The starting design was an 88-residue minibinder: MTLEEIYKEFDALASDLIGVLALLSPEAFKRAESLQERVKIIYEMVTEDDEDDESQEQQEQMAADFLGLLEGALKKLYDMAIEELRKR

Its target was an ArsR family transcriptional regulator: MSPSKLDRYLNILETLVDRPRKTDQIAYKTRMKQPMVKHHLVFLVANDVVEKRSSSNKQVFYAITEKGFAVFKTLRAMKYAQKLRDSLSVIDEASEVASVLLKHNPQGKKR

Predicted starting complex, target first:
Amino acid sequence: MSPSKLDRYLNILETLVDRPRKTDQIAYKTRMKQPMVKHHLVFLVANDVVEKRSSSNKQVFYAITEKGFAVFKTLRAMKYAQKLRDSLSVIDEASEVASVLLKHNPQGKKR
Amino acid sequence: MTLEEIYKEFDALASDLIGVLALLSPEAFKRAESLQERVKIIYEMVTEDDEDDESQEQQEQMAADFLGLLEGALKKLYDMAIEELRKR
């Protein structure tokens, strides 16, 4: 199964946790095409998850920010929790909370 | 109920809990705001205009992952508020 959009964001951020990297380096490590990597980097920079660093020789590096590392940890925890639920069949608890949130309906379901 | 409606209900509840925490503990308040902000960013990833060929199965899995995140985040915010109230 090809990676989802959330998996692509997680994979990009994972390449950046140890050091800044150029777009081609990110693309190589994530096995993504450079245009797709650049598209996702635009979103990440816009939200201060990643910051753009330029050098005088026209090279552009991308670095994860403090906020970005927090987002990365949250995404990683979310994917790990889903993997664990799939293995342990703990879907009932998630379903119950989602059902409460989904059943915000004035027609007698408020209790 | 759409994913947007679910997220907005979460965000409203989270804001209420964060308001309670603001009265009780500056450190808990700061942690709770960071969590709310991270959930918002991930929501925006999930709802980003998708020009990719994502399958129905991938979209459903992404929504399920996000609903799980909302559940966990709300539980954590609630637990934080209860813990701070018990200190009083």
């Amino acid at each position: 199964m090809s990676p989802s959009k959330l998996d692509r964001y997680l994979n990009i951020l994972e390449t950046l946790v140890d050091r800044p990297r150029k777009t081609d380096q990110i693309a190589y490590k994530t096995r993504m095409k450079q245009p797709m990597v650049k598209h996702h980097l635009v979103f990440l920079v816009a939200n201060d998850v990643v910051e753009k660093r330029s050098s005088s020789n026209k090279q552009v590096f991308y670095a994860i920010t403090e906020k970005g590392f927090a987002v990365f940890k949250t995404l990683r925890a979310m994917k790990y929790a889903q993997k664990l639920r799939d293995s342990l069949s703990v879907i009932d608890e998630a379903s119950e909370v989602a059902s409460v949130l989904l059943k915000h309906n004035p027609q007698g379901k408020k209790r | 109920m759409t994913l947007e409606e679910i997220y907005k209900e979460f965000d409203a509840l989270a804001s209420d809990l964060i308001g309670v925490l603001a009265l009780l503990s500056p450190e808990a308040f700061k942690r709770a705001e960071s969590l709310q902000e991270r959930v918002k960013i991930i929501y925006e990833m999930v709802t980003e205009d998708d020009e990719d060929d994502e399958s129905q199965e991938q979209q459903e899995q992404m929504a399920a992952d996000f609903l799980g995140l909302l559940e966990g985040a709300l539980k954590k915010l609630y637990d934080m508020a209860i813990e701070e109230l018990r200190k009083r």

Every structure and outcome here was computed, not measured.

The binder's second helix laid Ile41, Ile42 and Met45 against a largely hydrophobic target surface that included Phe43, Val71 and Leu75. The following loop made polar contacts around target Lys5, and the third helix reached target Leu6, Met78 and Lys79.

## Mutant 1

We began with valine in place of Ile41, which touched target Phe43, Val49, Lys67 and Val71, and methionine in place of Glu48, which hydrogen-bonded to target Tyr9 and His39. Predicted binding deteriorated versus the parent sequence, meaning the best design so far.

Valine kept only Phe43 and Val71, and methionine lost both bonds. Either loss could have mattered.

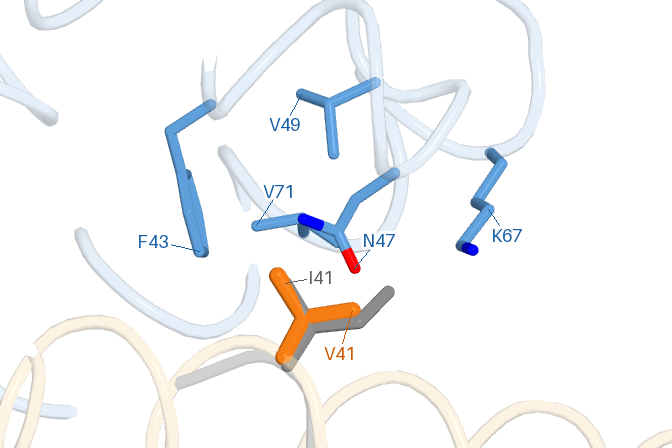
Valine (orange) in place of Ile41 (gray), beside target Phe43 and Val71 (blue). Dashes in these pictures mark polar contacts in a single prediction; only those that persist from model to model count as bonds in the text.

## Mutant 2

In helix three came histidine in place of Gln61, which grazed target Gln82, and lysine in place of Met62, which contacted target Lys5 and Leu6. The predicted effect was to reduce binding sharply.

Lysine retained Leu6, but two backbone hydrogen bonds to target Lys5 disappeared. Positive charge was perhaps unwelcome beside that lysine.

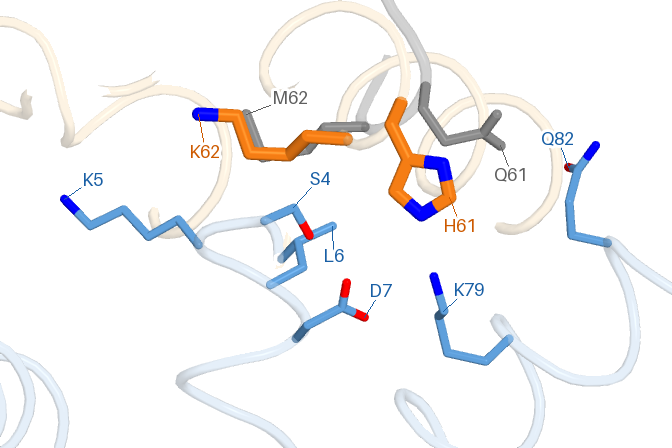
Histidine and lysine in place of Gln61 and Met62, with target Lys5, Leu6 and Gln82.

## Mutant 3

Next came methionine in place of peripheral Gln61 and valine in place of Asp65, which formed a salt bridge with target Lys79. Predicted affinity stayed about level, and the parent sequence was kept.

Valine lost the bridge but still touched target Met78 and Gln82, suggesting the charge was dispensable.

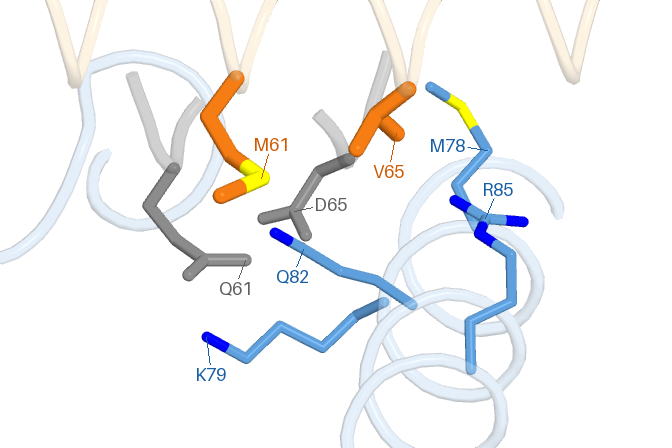
Methionine and valine in place of Gln61 and Asp65, near target Met78 and Lys79.

## Mutant 4

This mutant had asparagine, valine and lysine in place of Glu37, Arg38 and Ile42, which lined the target helix from Lys67 to Leu75, plus glutamine in place of the loop's Glu48. Compared with the parent sequence, it showed a large predicted loss of affinity.

No reliable pose emerged. Burying lysine near target Leu75 was one plausible cause.

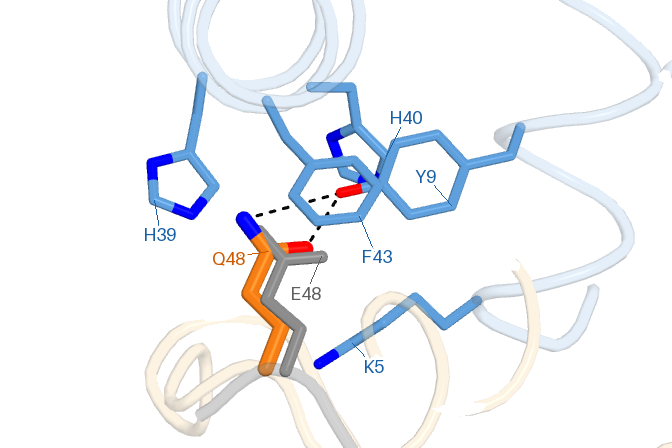
Glutamine in place of Glu48, near target Tyr9 and His39.

## Mutant 5

Along the same target helix went aspartate, leucine and methionine in place of the binder's Arg38, Ile41 and Ile42. Elsewhere came alanine in place of Gly68, which brushed target Arg85. Modelled binding deteriorated severely.

The binder could not be placed confidently, hinting that keeping the center hydrophobic was not enough.

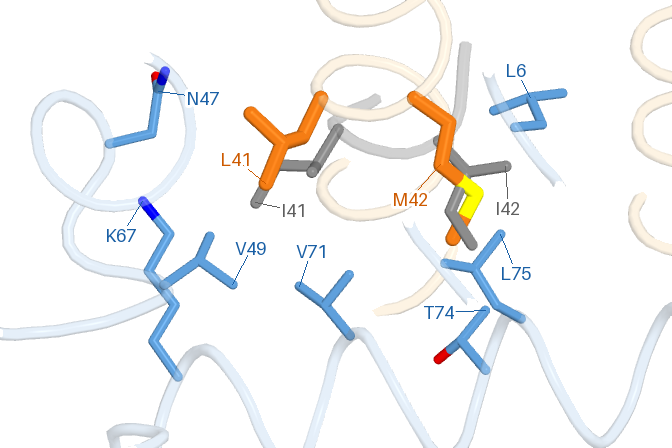
Leucine and methionine in place of Ile41 and Ile42, with target Val71 and Leu75.

## Mutant 6

Here we had aspartate in place of Glu54, which paired with target Arg8, and asparagine in place of Leu69, which rested on target Met78. Their predicted effect was to reduce binding.

Both contacts survived, although binder Asp65 left Met78. Polar asparagine probably suited that greasy side chain less well.

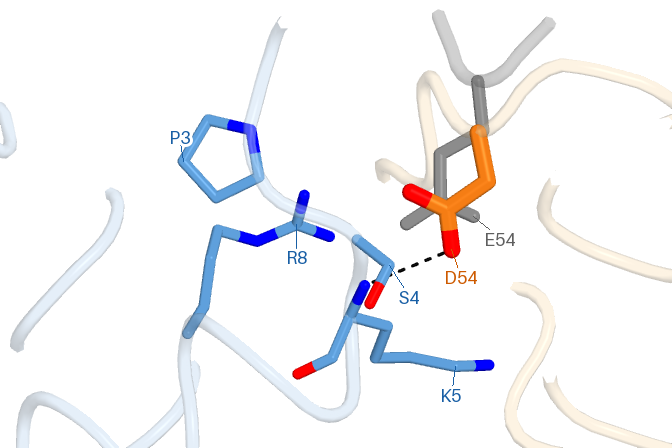
Aspartate in place of Glu54, near target Lys5 and Arg8.

## Mutant 7

This one combined aspartate and asparagine in place of marginal Met1 and Thr47 with glutamate and serine in place of Arg38 and Glu48, hydrogen-bond partners of target Thr74 and Tyr9. Expected affinity stayed roughly level, leaving the parent sequence unchanged.

Both bonds persisted, suggesting that neither position required its original charge.

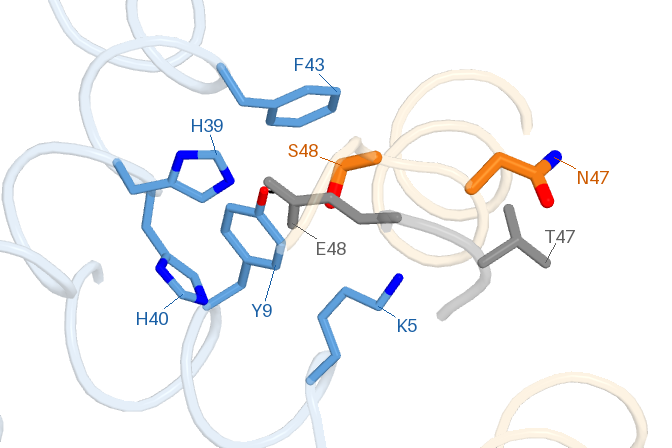
Asparagine and serine in place of Thr47 and Glu48, near target Lys5 and Tyr9.

## Mutant 8

Then came glutamine in place of Arg38, which touched target Ala70, Val71 and Thr74, and glutamate in place of Met80, which had no stable target contact. This binder showed a predicted gain in affinity and became the parent sequence.

Glutamine kept arginine's contacts, and glutamate made none. Less positive charge facing a lysine-rich target may have helped, but the contacts did not explain the gain.

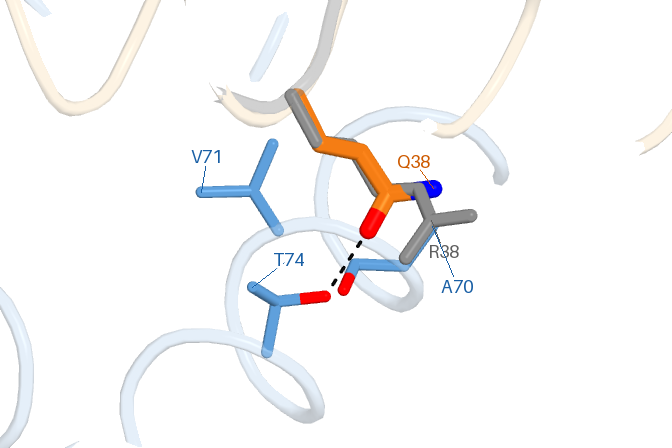
Glutamine in place of Arg38, beside target Ala70, Val71 and Thr74.

## Mutant 9

The new parent sequence received serine in place of Ile41, nestled among target Phe43, Val49 and Val71, and tyrosine in place of Ile42, against target Thr74 and Leu75. Predicted binding deteriorated sharply.

No convincing pose remained. Serine may have underfilled its site while tyrosine crowded the next.

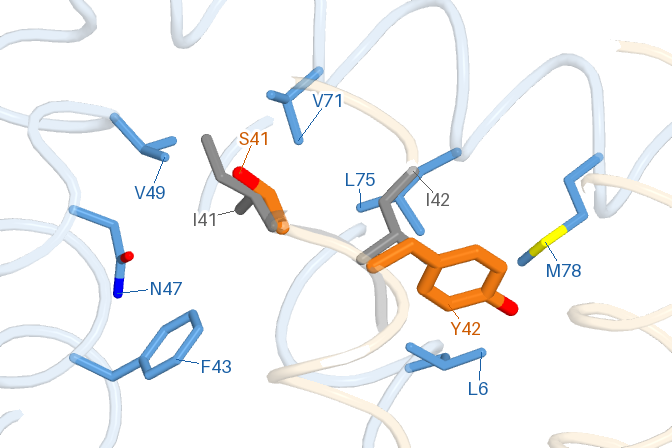
Serine and tyrosine in place of Ile41 and Ile42, overlaid on the earlier pose with target Phe43 and Leu75.

## Mutant 10

Next was leucine in place of the same Ile41, with arginine in place of Gln58, which hydrogen-bonded to target Ser2. The computed effect was much weaker binding.

The pose shifted. Arginine still bonded to Ser2, but leucine touched only target Asn47, suggesting that isoleucine's branching mattered to the fit.

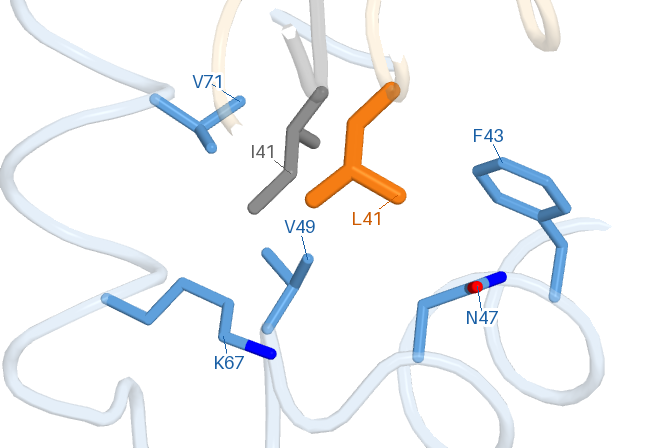
Leucine in place of Ile41, with target Phe43, Asn47 and Val71.

## Mutant 11

This mutant put leucine and glutamate in place of the hydrophobically packed Ile41 and Ile42, and alanine and aspartate in place of Glu37 and Glu54, partners of target Lys67 and Arg8. Predicted affinity fell steeply.

The pose became uncertain, possibly because position 42 now pressed a charge against a nonpolar surface.

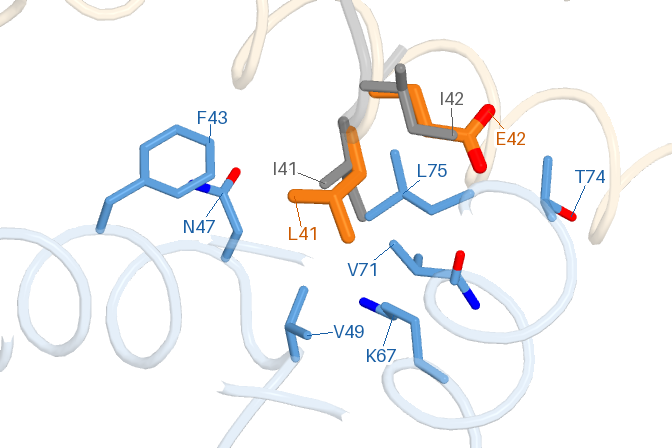
Leucine and glutamate in place of Ile41 and Ile42, overlaid on the earlier pose with target Val71 and Leu75.

## Mutant 12

Here were valine and tyrosine in place of central Ile41 and Ile42, leucine in place of noncontacting Glu57, and tryptophan in place of Met62, beside target Leu6. The binder showed a large modelled loss of affinity.

It found no dependable pose, and the two bulky rings may have prevented close packing.

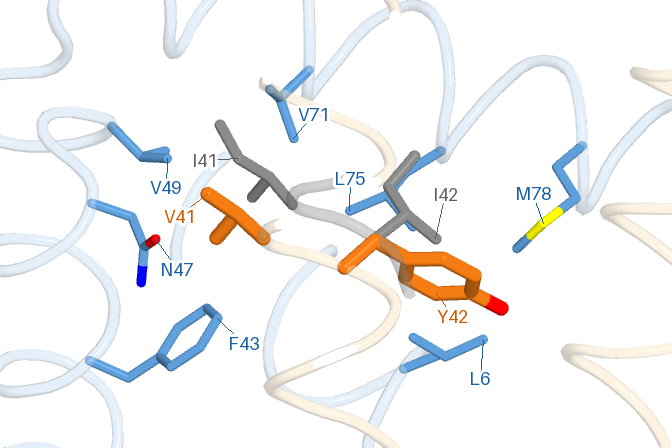
Valine and tyrosine in place of Ile41 and Ile42, overlaid on the earlier pose with target Phe43 and Leu75.

## Mutant 13

Alanines came in place of Glu54 and Asp65, which paired with target Arg8 and Lys79, alongside leucine and aspartate in place of Phe66 and Gly68, which only skimmed the target. Predicted binding deteriorated greatly.

Both salt bridges vanished and the binder shifted, perhaps through several small losses adding up.

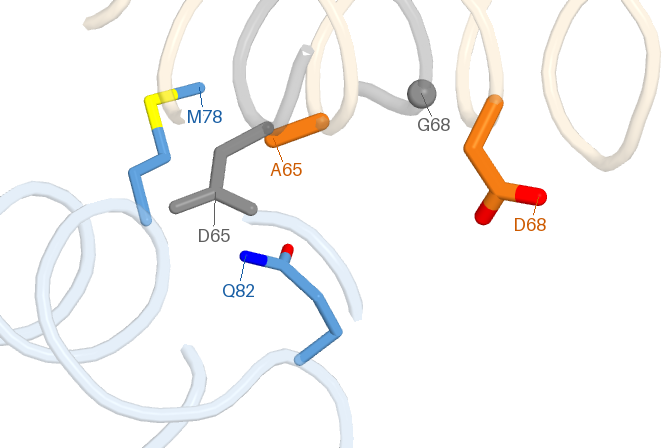
Alanine and aspartate in place of Asp65 and Gly68, near target Met78 and Gln82, with the old binder overlaid on the new pose.

## Mutant 14

Next came methionine in place of Phe66, which grazed target Met78, and tyrosine in place of Leu69, which touched target Thr74 and Met78. The expected effect was reduced binding.

In a shifted pose, methionine met Met78 but tyrosine made no lasting contact. Its ring may have fitted poorly.

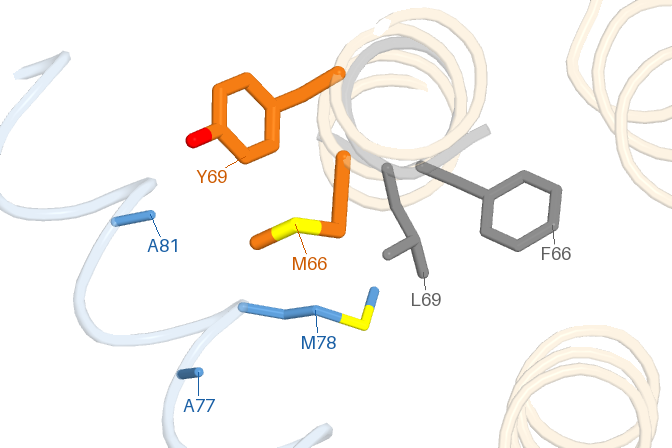
Methionine and tyrosine in place of Phe66 and Leu69, near target Met78, with the old binder overlaid on the new pose.

## Mutant 15

This mutant had glutamine in place of Glu54, partner of target Arg8, and aspartate in place of Gln58, partner of target Ser2. Predicted affinity stayed about level, and neither mutation was kept.

Both interactions disappeared, so they seemed expendable. Glutamine still bonded to the backbone of target Lys5.

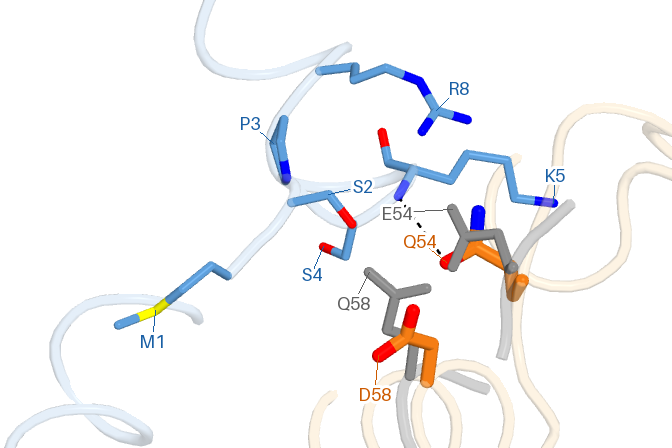
Glutamine and aspartate in place of Glu54 and Gln58, with target Ser2, Lys5 and Arg8.

## Mutant 16

Then came threonine in place of Ser34, which brushed target Ala70, and glutamate in place of Asp52, which paired with target Arg8. This binder showed a large predicted loss of affinity.

Glutamate moved onto target Met36, while binder Asp50 took over the salt bridge. These changes did not explain so large a drop.

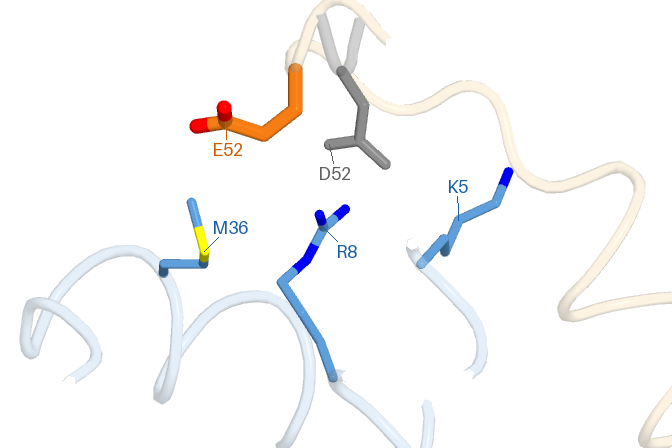
Glutamate in place of Asp52, with target Arg8 and Met36.

## Mutant 17

Here we had lysine and arginine in place of noncontacting Phe29 and Lys40, glutamine in place of Glu44, against target Phe43, and glutamate in place of Asp65, against target Met78 and Lys79. Predicted binding improved over the parent sequence, and all four mutations were kept.

Arginine hydrogen-bonded to target Asn47, and glutamine retained Phe43. Glutamate kept the salt bridge and added packing against target Lys79 and Gln82. Longer reach may have helped, though no mutation was tested alone.

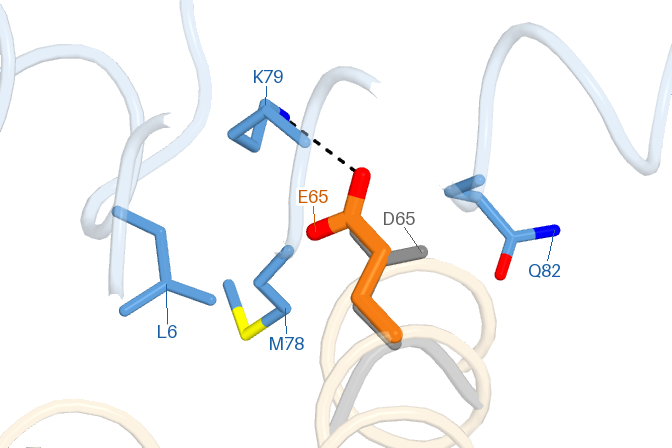
Glutamate in place of Asp65, beside target Met78, Lys79 and Gln82.

## What the predictions favored

Mutant 17 was the best design, predicted to bind far better than the start: MTLEEIYKEFDALASDLIGVLALLSPEAKKRAESLQEQVRIIYQMVTEDDEDDESQEQQEQMAAEFLGLLEGALKKLYDEAIEELRKR

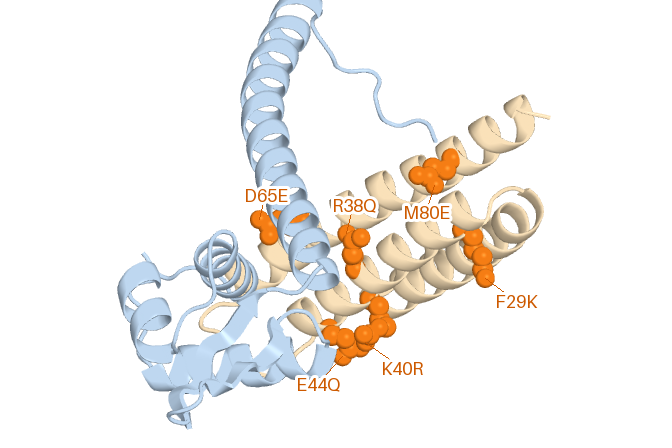
The final complex, with the target pale blue, the binder pale orange and changed side chains as orange spheres.

The predictions favored a precisely shaped hydrophobic center, with binder Ile41 and Ile42, alongside the never-varied Met45, covering target Phe43, Val49 and Leu75. Binder Met62 and Leu69 extended that packing to target Leu6 and Met78. Every mutant altering position 41, 42, 62 or 69 fared worse, although always with accompanying mutations. That argued against charges, small polar groups and bulky rings there, and even against leucine or valine at 41.

At the rim, the predictions favored long polar side chains, with binder Gln38, Arg40 and Glu65 reaching target Thr74, Asn47 and Lys79. Some rim salt bridges proved expendable in the models, but even conservative changes at 34 and 52 were costly together. The most promising approach was to preserve the center and adjust its polar surroundings cautiously.